The target was recombinase RecB from Ignisphaera, possibly a single domain of it.

Target sequence: MIEGCSELKVYLVAYAPTSPQRLVDLAKVAYSINIVKGFVVIKPIGVAAQVGVPEAFRIAYKLGKSFLVLSHINELKELLNIDNIVFIVQSLKEADDISKLMHRIENSVAVVVQAGETPFSKEDLSNGYIARIEEFDDKLSPNAIAEATASLLKIYSYLQMCGKPHQGSSGIN

Starting binder sequence: MDFEEFYEAFMEAAQFLREDKDYESAKDLILFFLKYIDKNDLIPGENKERFDREREELERLLR

All structures and binding effects described here were predicted by computation, and none was measured in a laboratory.

With glutamate in place of Phe6, phenylalanine in place of Asp22 and glycine in place of Asp41, predicted binding came out far weaker than for the running best, then the starting binder. The variant could not be placed reliably on the target. Phe6, in the binder's first helix, had rested against target Ile33, Leu152, Leu153 and Tyr156, a hydrophobic patch likely to disfavor a charge. Binder loop residue Asp22 had hydrogen-bonded to target Asn143, whereas Asp41 had made no lasting contact. The edits' separate effects were unresolved.

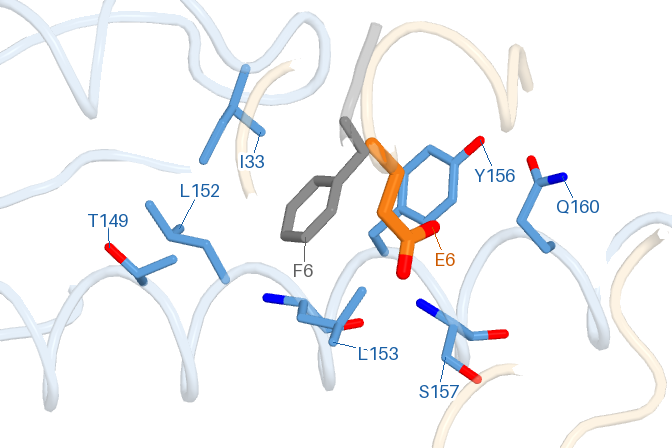
Glutamate in place of Phe6, laid onto the earlier pose near target Ile33, Leu153 and Tyr156, with the old side chain gray, the new one orange and target residues blue. Each close-up shows one of several predicted models, with close polar atoms joined by dashes; the text follows the consensus of the predictions, so the two can differ.

With glutamine in place of Glu24, arginine in place of Phe32 and histidine in place of Phe33, all in the second helix, predicted binding suffered severely, and no dependable pose emerged. Binder Phe32 had nestled among target Ile133, Glu135, Phe136, Ala150, Leu153 and Lys154, and Phe33 had met Leu153, while Glu24 had only grazed Lys139. Charged or polar replacements for the two phenyl rings plausibly disrupted that packing.

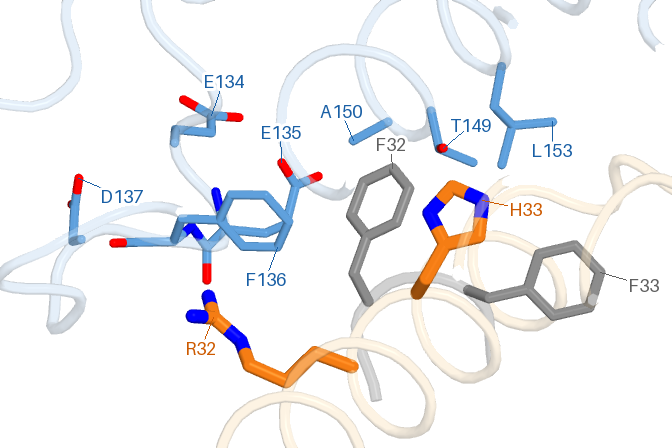
Arginine in place of Phe32 and histidine in place of Phe33, laid onto the earlier pose near target Phe136, Ala150 and Leu153.

For the design with tyrosine in place of Phe6, glutamate in place of Asp22 and aspartate in place of Leu29, the modelled grip on the target loosened greatly, leaving the pose uncertain. The first two edits were chemically modest. The third, in the binder's second helix, put a carboxylate where leucine had covered target Ala146 and Thr149. Burying that charge was the likeliest cost, although it was not isolated.

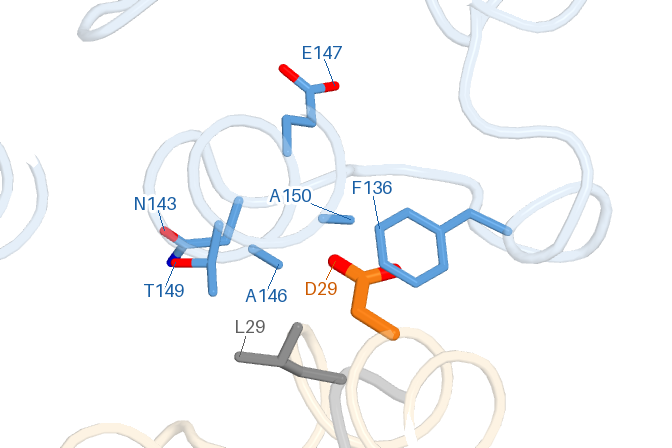
Aspartate in place of Leu29, laid onto the earlier pose near target Ala146 and Thr149.

Histidine in place of Leu29, applied alone, was predicted to yield a much looser binder, again without a trustworthy pose. This isolated the position facing target Ala146 and Thr149. Their small side chains apparently suited an aliphatic partner better than a rigid, polar ring.

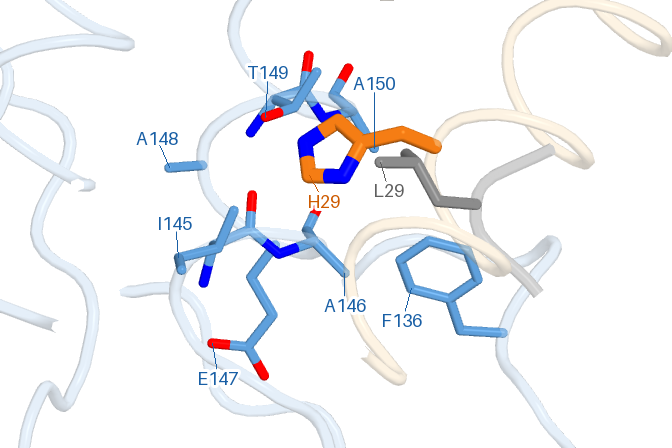
Histidine in place of Leu29, laid onto the earlier pose near target Ala146, Thr149 and Ala150.

Serine in place of Phe3 was, by prediction, a probable impairment. Near the start of the first helix, Phe3 had formed a backbone hydrogen bond with target Tyr156, whereas serine kept no consistent contact. Binder Glu5 also lost its hydrogen bond to target Asn34, although Asp20 gained one to Asn143. The large side chain may have helped seat this end of the helix.

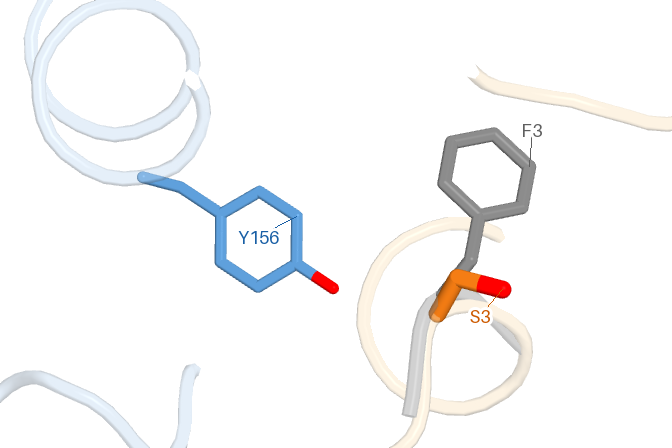
Serine in place of Phe3, shown with target Tyr156.

With glutamate in place of Phe6, methionine in place of Phe33 and lysine in place of Leu42, computed binding came out weaker than for the running best. Binder Glu6 still met target Tyr156 and hydrogen-bonded to the Asn34 backbone, but gave up Ile33, Leu152 and Leu153. Met33 merely brushed target Leu153, and Lys42, in a loop, traded Ser157 for a glancing contact with Gln167. Binder Phe10 gained contact with target Thr149 and Leu153, but evidently did not make up for the lost hydrophobic packing.

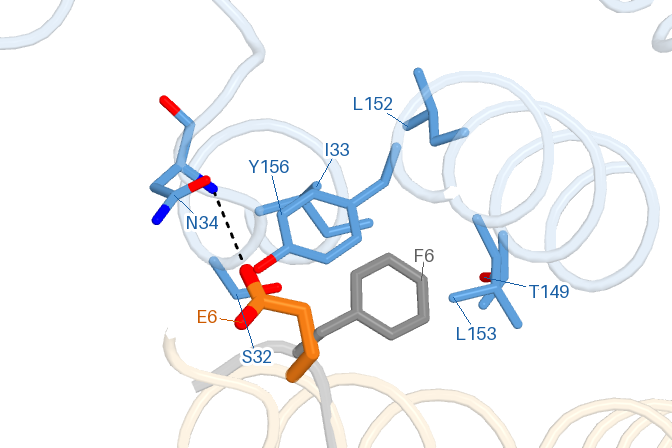
Glutamate in place of Phe6, shown with target Ile33, Asn34, Leu153 and Tyr156.

With asparagine in place of Glu12, predicted binding was essentially unaffected. The glutamate, in the first helix, had only skimmed target Ser32, and asparagine made no persistent contact. This peripheral position seemed to contribute little, and the running best was retained.

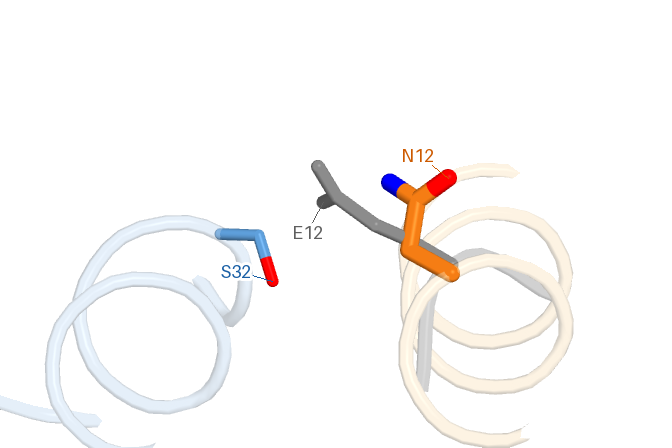
Asparagine in place of Glu12, shown with target Ser32.

For the design with valine in place of Phe33, the predicted grip loosened. The shorter side chain no longer reached target Leu153. Binder Phe10 picked up contacts with target Thr149 and Leu153, and Phe3 with Tyr156, without offsetting the loss. Hydrophobicity alone therefore appeared insufficient at binder position 33, where reach probably mattered too.

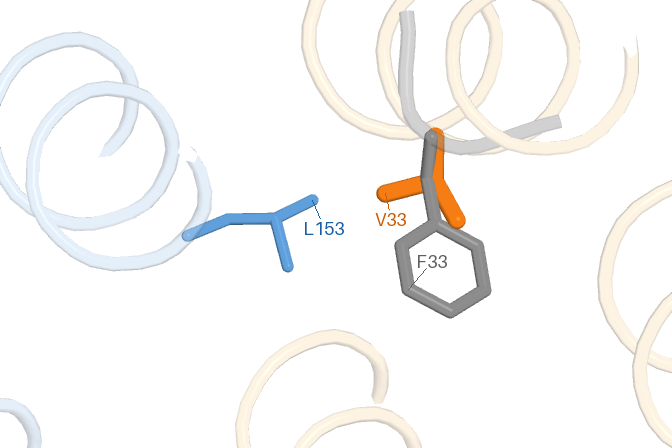
Valine in place of Phe33, shown with target Leu153.

Lysine in place of Phe3, glutamate in place of Phe6 and isoleucine in place of Leu17 together yielded a far looser binder in the model, with no credible pose. Charges had replaced both first-helix rings near target Tyr156, which could account for the result. The edit at binder Leu17, which had lain against target Asn143, Ile145 and Ala146, was milder but could not be judged separately.

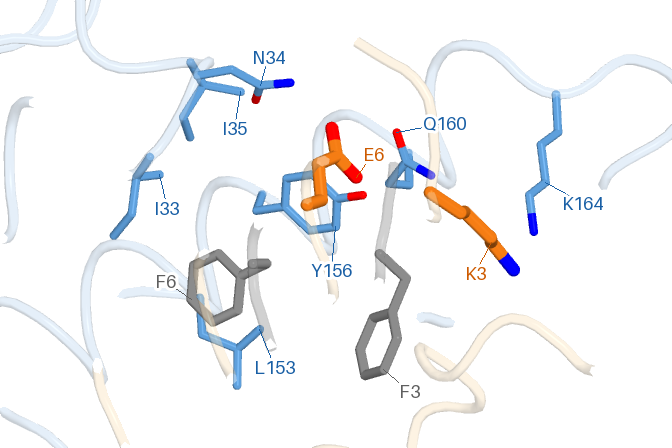
Lysine in place of Phe3 and glutamate in place of Phe6, laid onto the earlier pose near target Ile33, Leu153 and Tyr156.

Leucine in place of Ala13 was predicted to be a major impairment, and the complex could not be modelled with confidence. The alanine, midway along the first helix, had sat directly against target Thr149. Leucine probably did not fit the space, so added hydrophobic bulk was no advantage here.

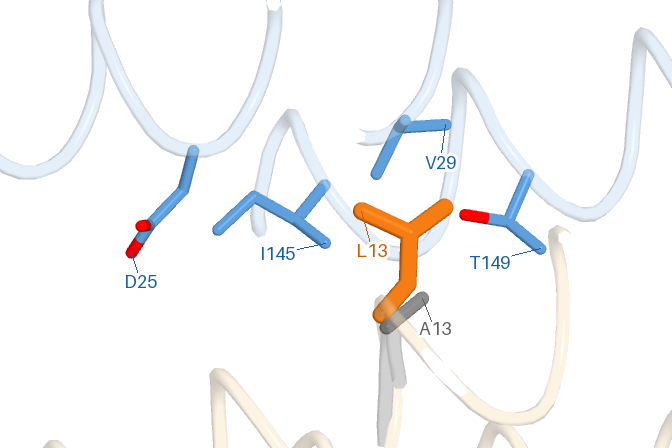
Leucine in place of Ala13, laid onto the earlier pose near target Val29, Ile145 and Thr149.

With aspartate in place of Phe32, predicted binding came out far weaker than for the running best, and no convincing pose remained. This single edit removed the ring lodged among target Ile133, Phe136, Ala150 and Leu153. A short carboxylate presumably left that pocket unfilled while placing charge in nonpolar surroundings, close to target Glu135.

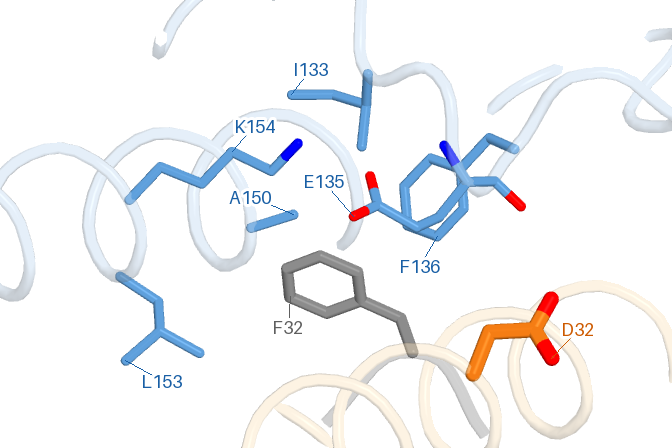
Aspartate in place of Phe32, laid onto the earlier pose near target Ile133, Glu135, Phe136 and Leu153.

With alanine in place of Ser25, predicted binding improved, and this design became the running best. The serine, early in the second helix, had lightly touched target Ser141, Asn143 and Ala146, and alanine was similarly light against Leu140 and Asn143. Binder Glu12 gained a hydrogen bond to target Ser32, and Asp28 gained contact with Lys139. The edited residue's own contacts explained little. Alanine may have stabilized the helix or spared the burial of a hydroxyl.

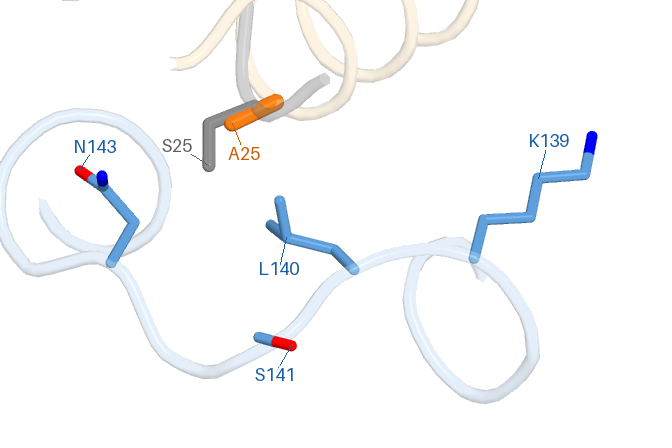
Alanine in place of Ser25, shown with target Leu140, Ser141 and Asn143.

When isoleucine in place of Leu17, valine in place of Phe32 and tyrosine in place of Leu42 were added to the Ala25 design, the modelled grip loosened sharply and the pose became unreliable. In the running best, binder Leu17 had met target Ile145, and Leu42 had met Ser157. Valine was probably too small to replace Phe32 against target Phe136, Ala150 and Leu153, although the other edits may have contributed.

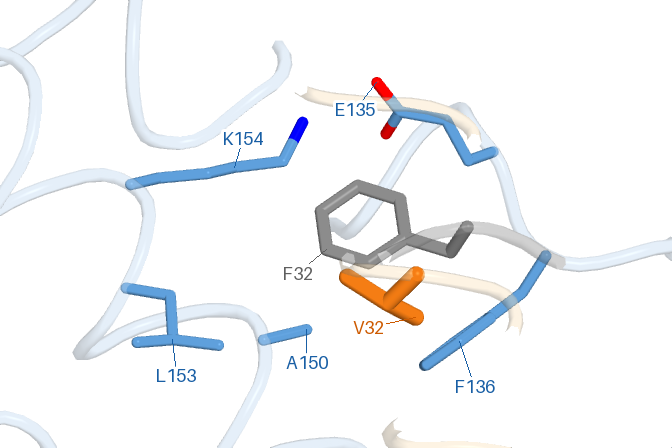
Valine in place of Phe32, shown with target Phe136, Ala150 and Leu153.

Methionine in place of Phe16, phenylalanine in place of Leu17 and aspartate in place of Asn40 were together computed to yield a much looser binder, with no secure placement. Binder Phe16, in the first helix, had spread across target Asp25, Lys28 and Val29, while Asn40 had only brushed Ser157. Losing that flat ring, or crowding a new one against target Ile145, could each have been responsible.

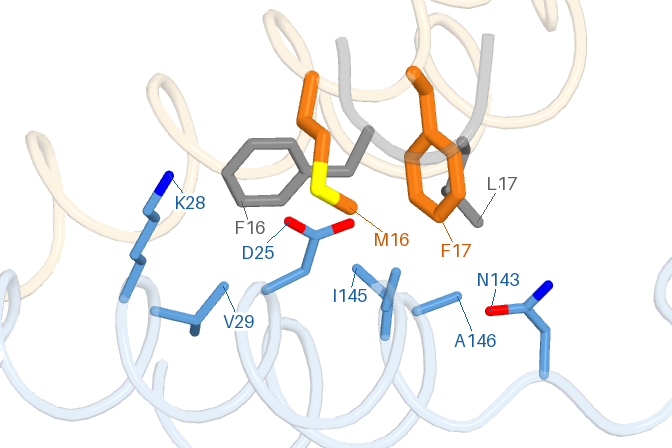
Methionine in place of Phe16 and phenylalanine in place of Leu17, laid onto the earlier pose near target Lys28, Val29 and Ile145.

Isoleucine in place of Leu17, on its own, was a probable wash in the predictions and was not kept. Isoleucine met target Asn143 and Ala146 as well as Ile145, while binder Glu12 lost its hydrogen bond to Ser32 and other contacts shifted. The site seemed to accept either aliphatic isomer, suggesting that the earlier designs containing this edit had suffered from their other edits.

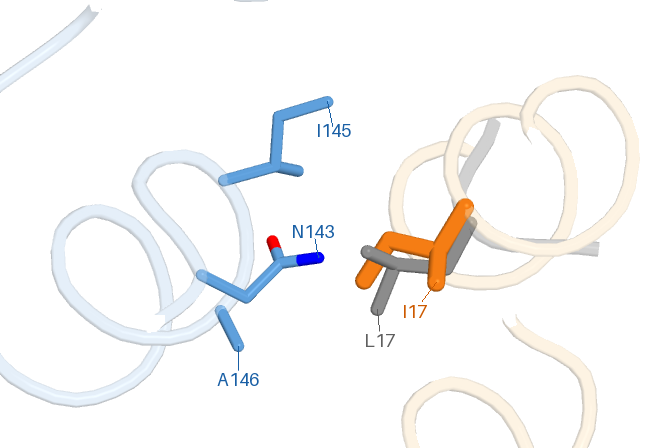
Isoleucine in place of Leu17, shown with target Asn143, Ile145 and Ala146.

With alanine in place of Asp28, computed binding came out weaker than for the running best. The aspartate, in the second helix, had lain against target Lys139, whereas alanine met Phe136. Binder Phe6 lost contact with target Ile33 and Leu152, and Glu12 lost its bond to Ser32, although Lys39 gained a salt bridge with Glu134. A negative charge near Lys139 may have been useful, though no salt bridge had been seen there.

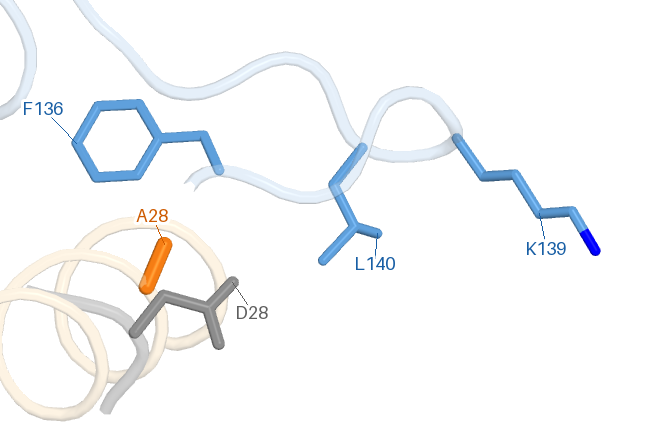
Alanine in place of Asp28, shown with target Phe136 and Lys139.

With tyrosine in place of Leu17, predicted binding suffered heavily, and no well-defined pose was found. Given that isoleucine was tolerated and the design with phenylalanine here had also fared badly, the space beside target Ile145 was probably too tight for an aromatic ring.

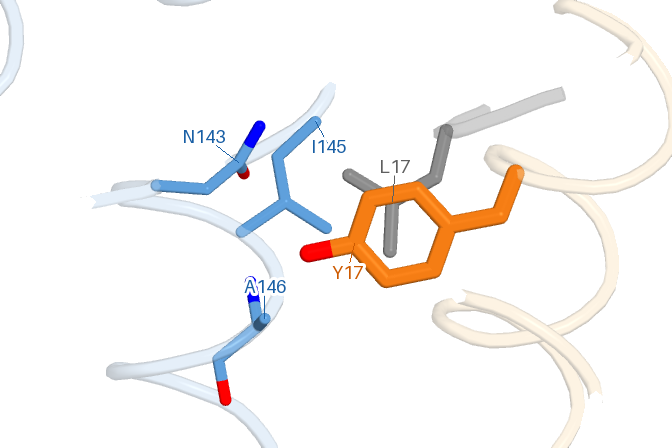
Tyrosine in place of Leu17, laid onto the earlier pose near target Asn143, Ile145 and Ala146.

For the design with isoleucine in place of Leu17, glutamate in place of Asp20 and leucine in place of Lys27, the predicted grip tightened greatly, making it the running best. Binder Ile17 again met target Asn143, Ile145 and Ala146. Glu20, late in the first helix, kept the salt bridge to target Arg22 and added a hydrogen bond to Asn143, despite approaching the like-charged Asp25. Neither residue at binder position 27 made lasting target contact. Farther away, binder Phe3 gained contact with target Leu153, and Glu5 with Ile33 and the Asn34 backbone, while a few other contacts lapsed. Because isoleucine alone had been neutral, the gain presumably involved the longer glutamate, an indirect effect of Leu27, or the combination.

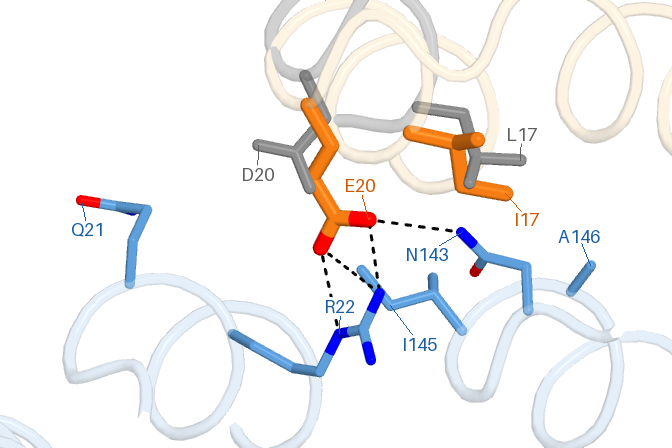
Isoleucine in place of Leu17 and glutamate in place of Asp20, shown with target Arg22, Asn143 and Ile145.

This last design was the best overall. It carried Ile17, Glu20, Ala25 and Leu27, had a confidently modelled interface, and was predicted to bind far better than the starting binder.

Final binder sequence: MDFEEFYEAFMEAAQFIREEKDYEAALDLILFFLKYIDKNDLIPGENKERFDREREELERLLR

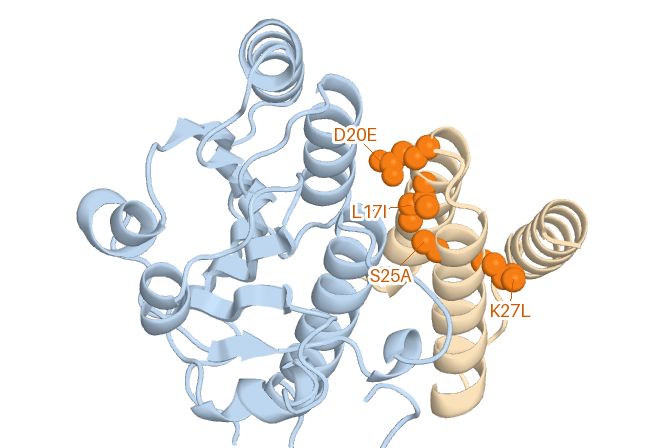
The final complex, with the target pale blue, the binder pale orange and side chains differing from the start as orange spheres.

The predictions favored a hydrophobic binder face fitted closely to the target helix running from Ile145 to Ser157. They favored phenylalanine at binder position 32 for the pocket by target Phe136, at position 33 to reach Leu153, and at position 3 beside Tyr156. Phe6 and Phe16, covering target Ile33 and Val29 respectively, also appeared worth keeping, though neither was edited alone. Tighter sites favored leucine at binder position 29, leucine or isoleucine at 17, and alanine at 13 and 25. At the rim, the preferred design kept acidic residues at binder positions 20, 22 and 28, facing target Arg22, Asn143 and Lys139 respectively. The predictions argued against charged or polar residues in the hydrophobic face, smaller replacements for its aromatic anchors, and added bulk at binder positions 13 and 17.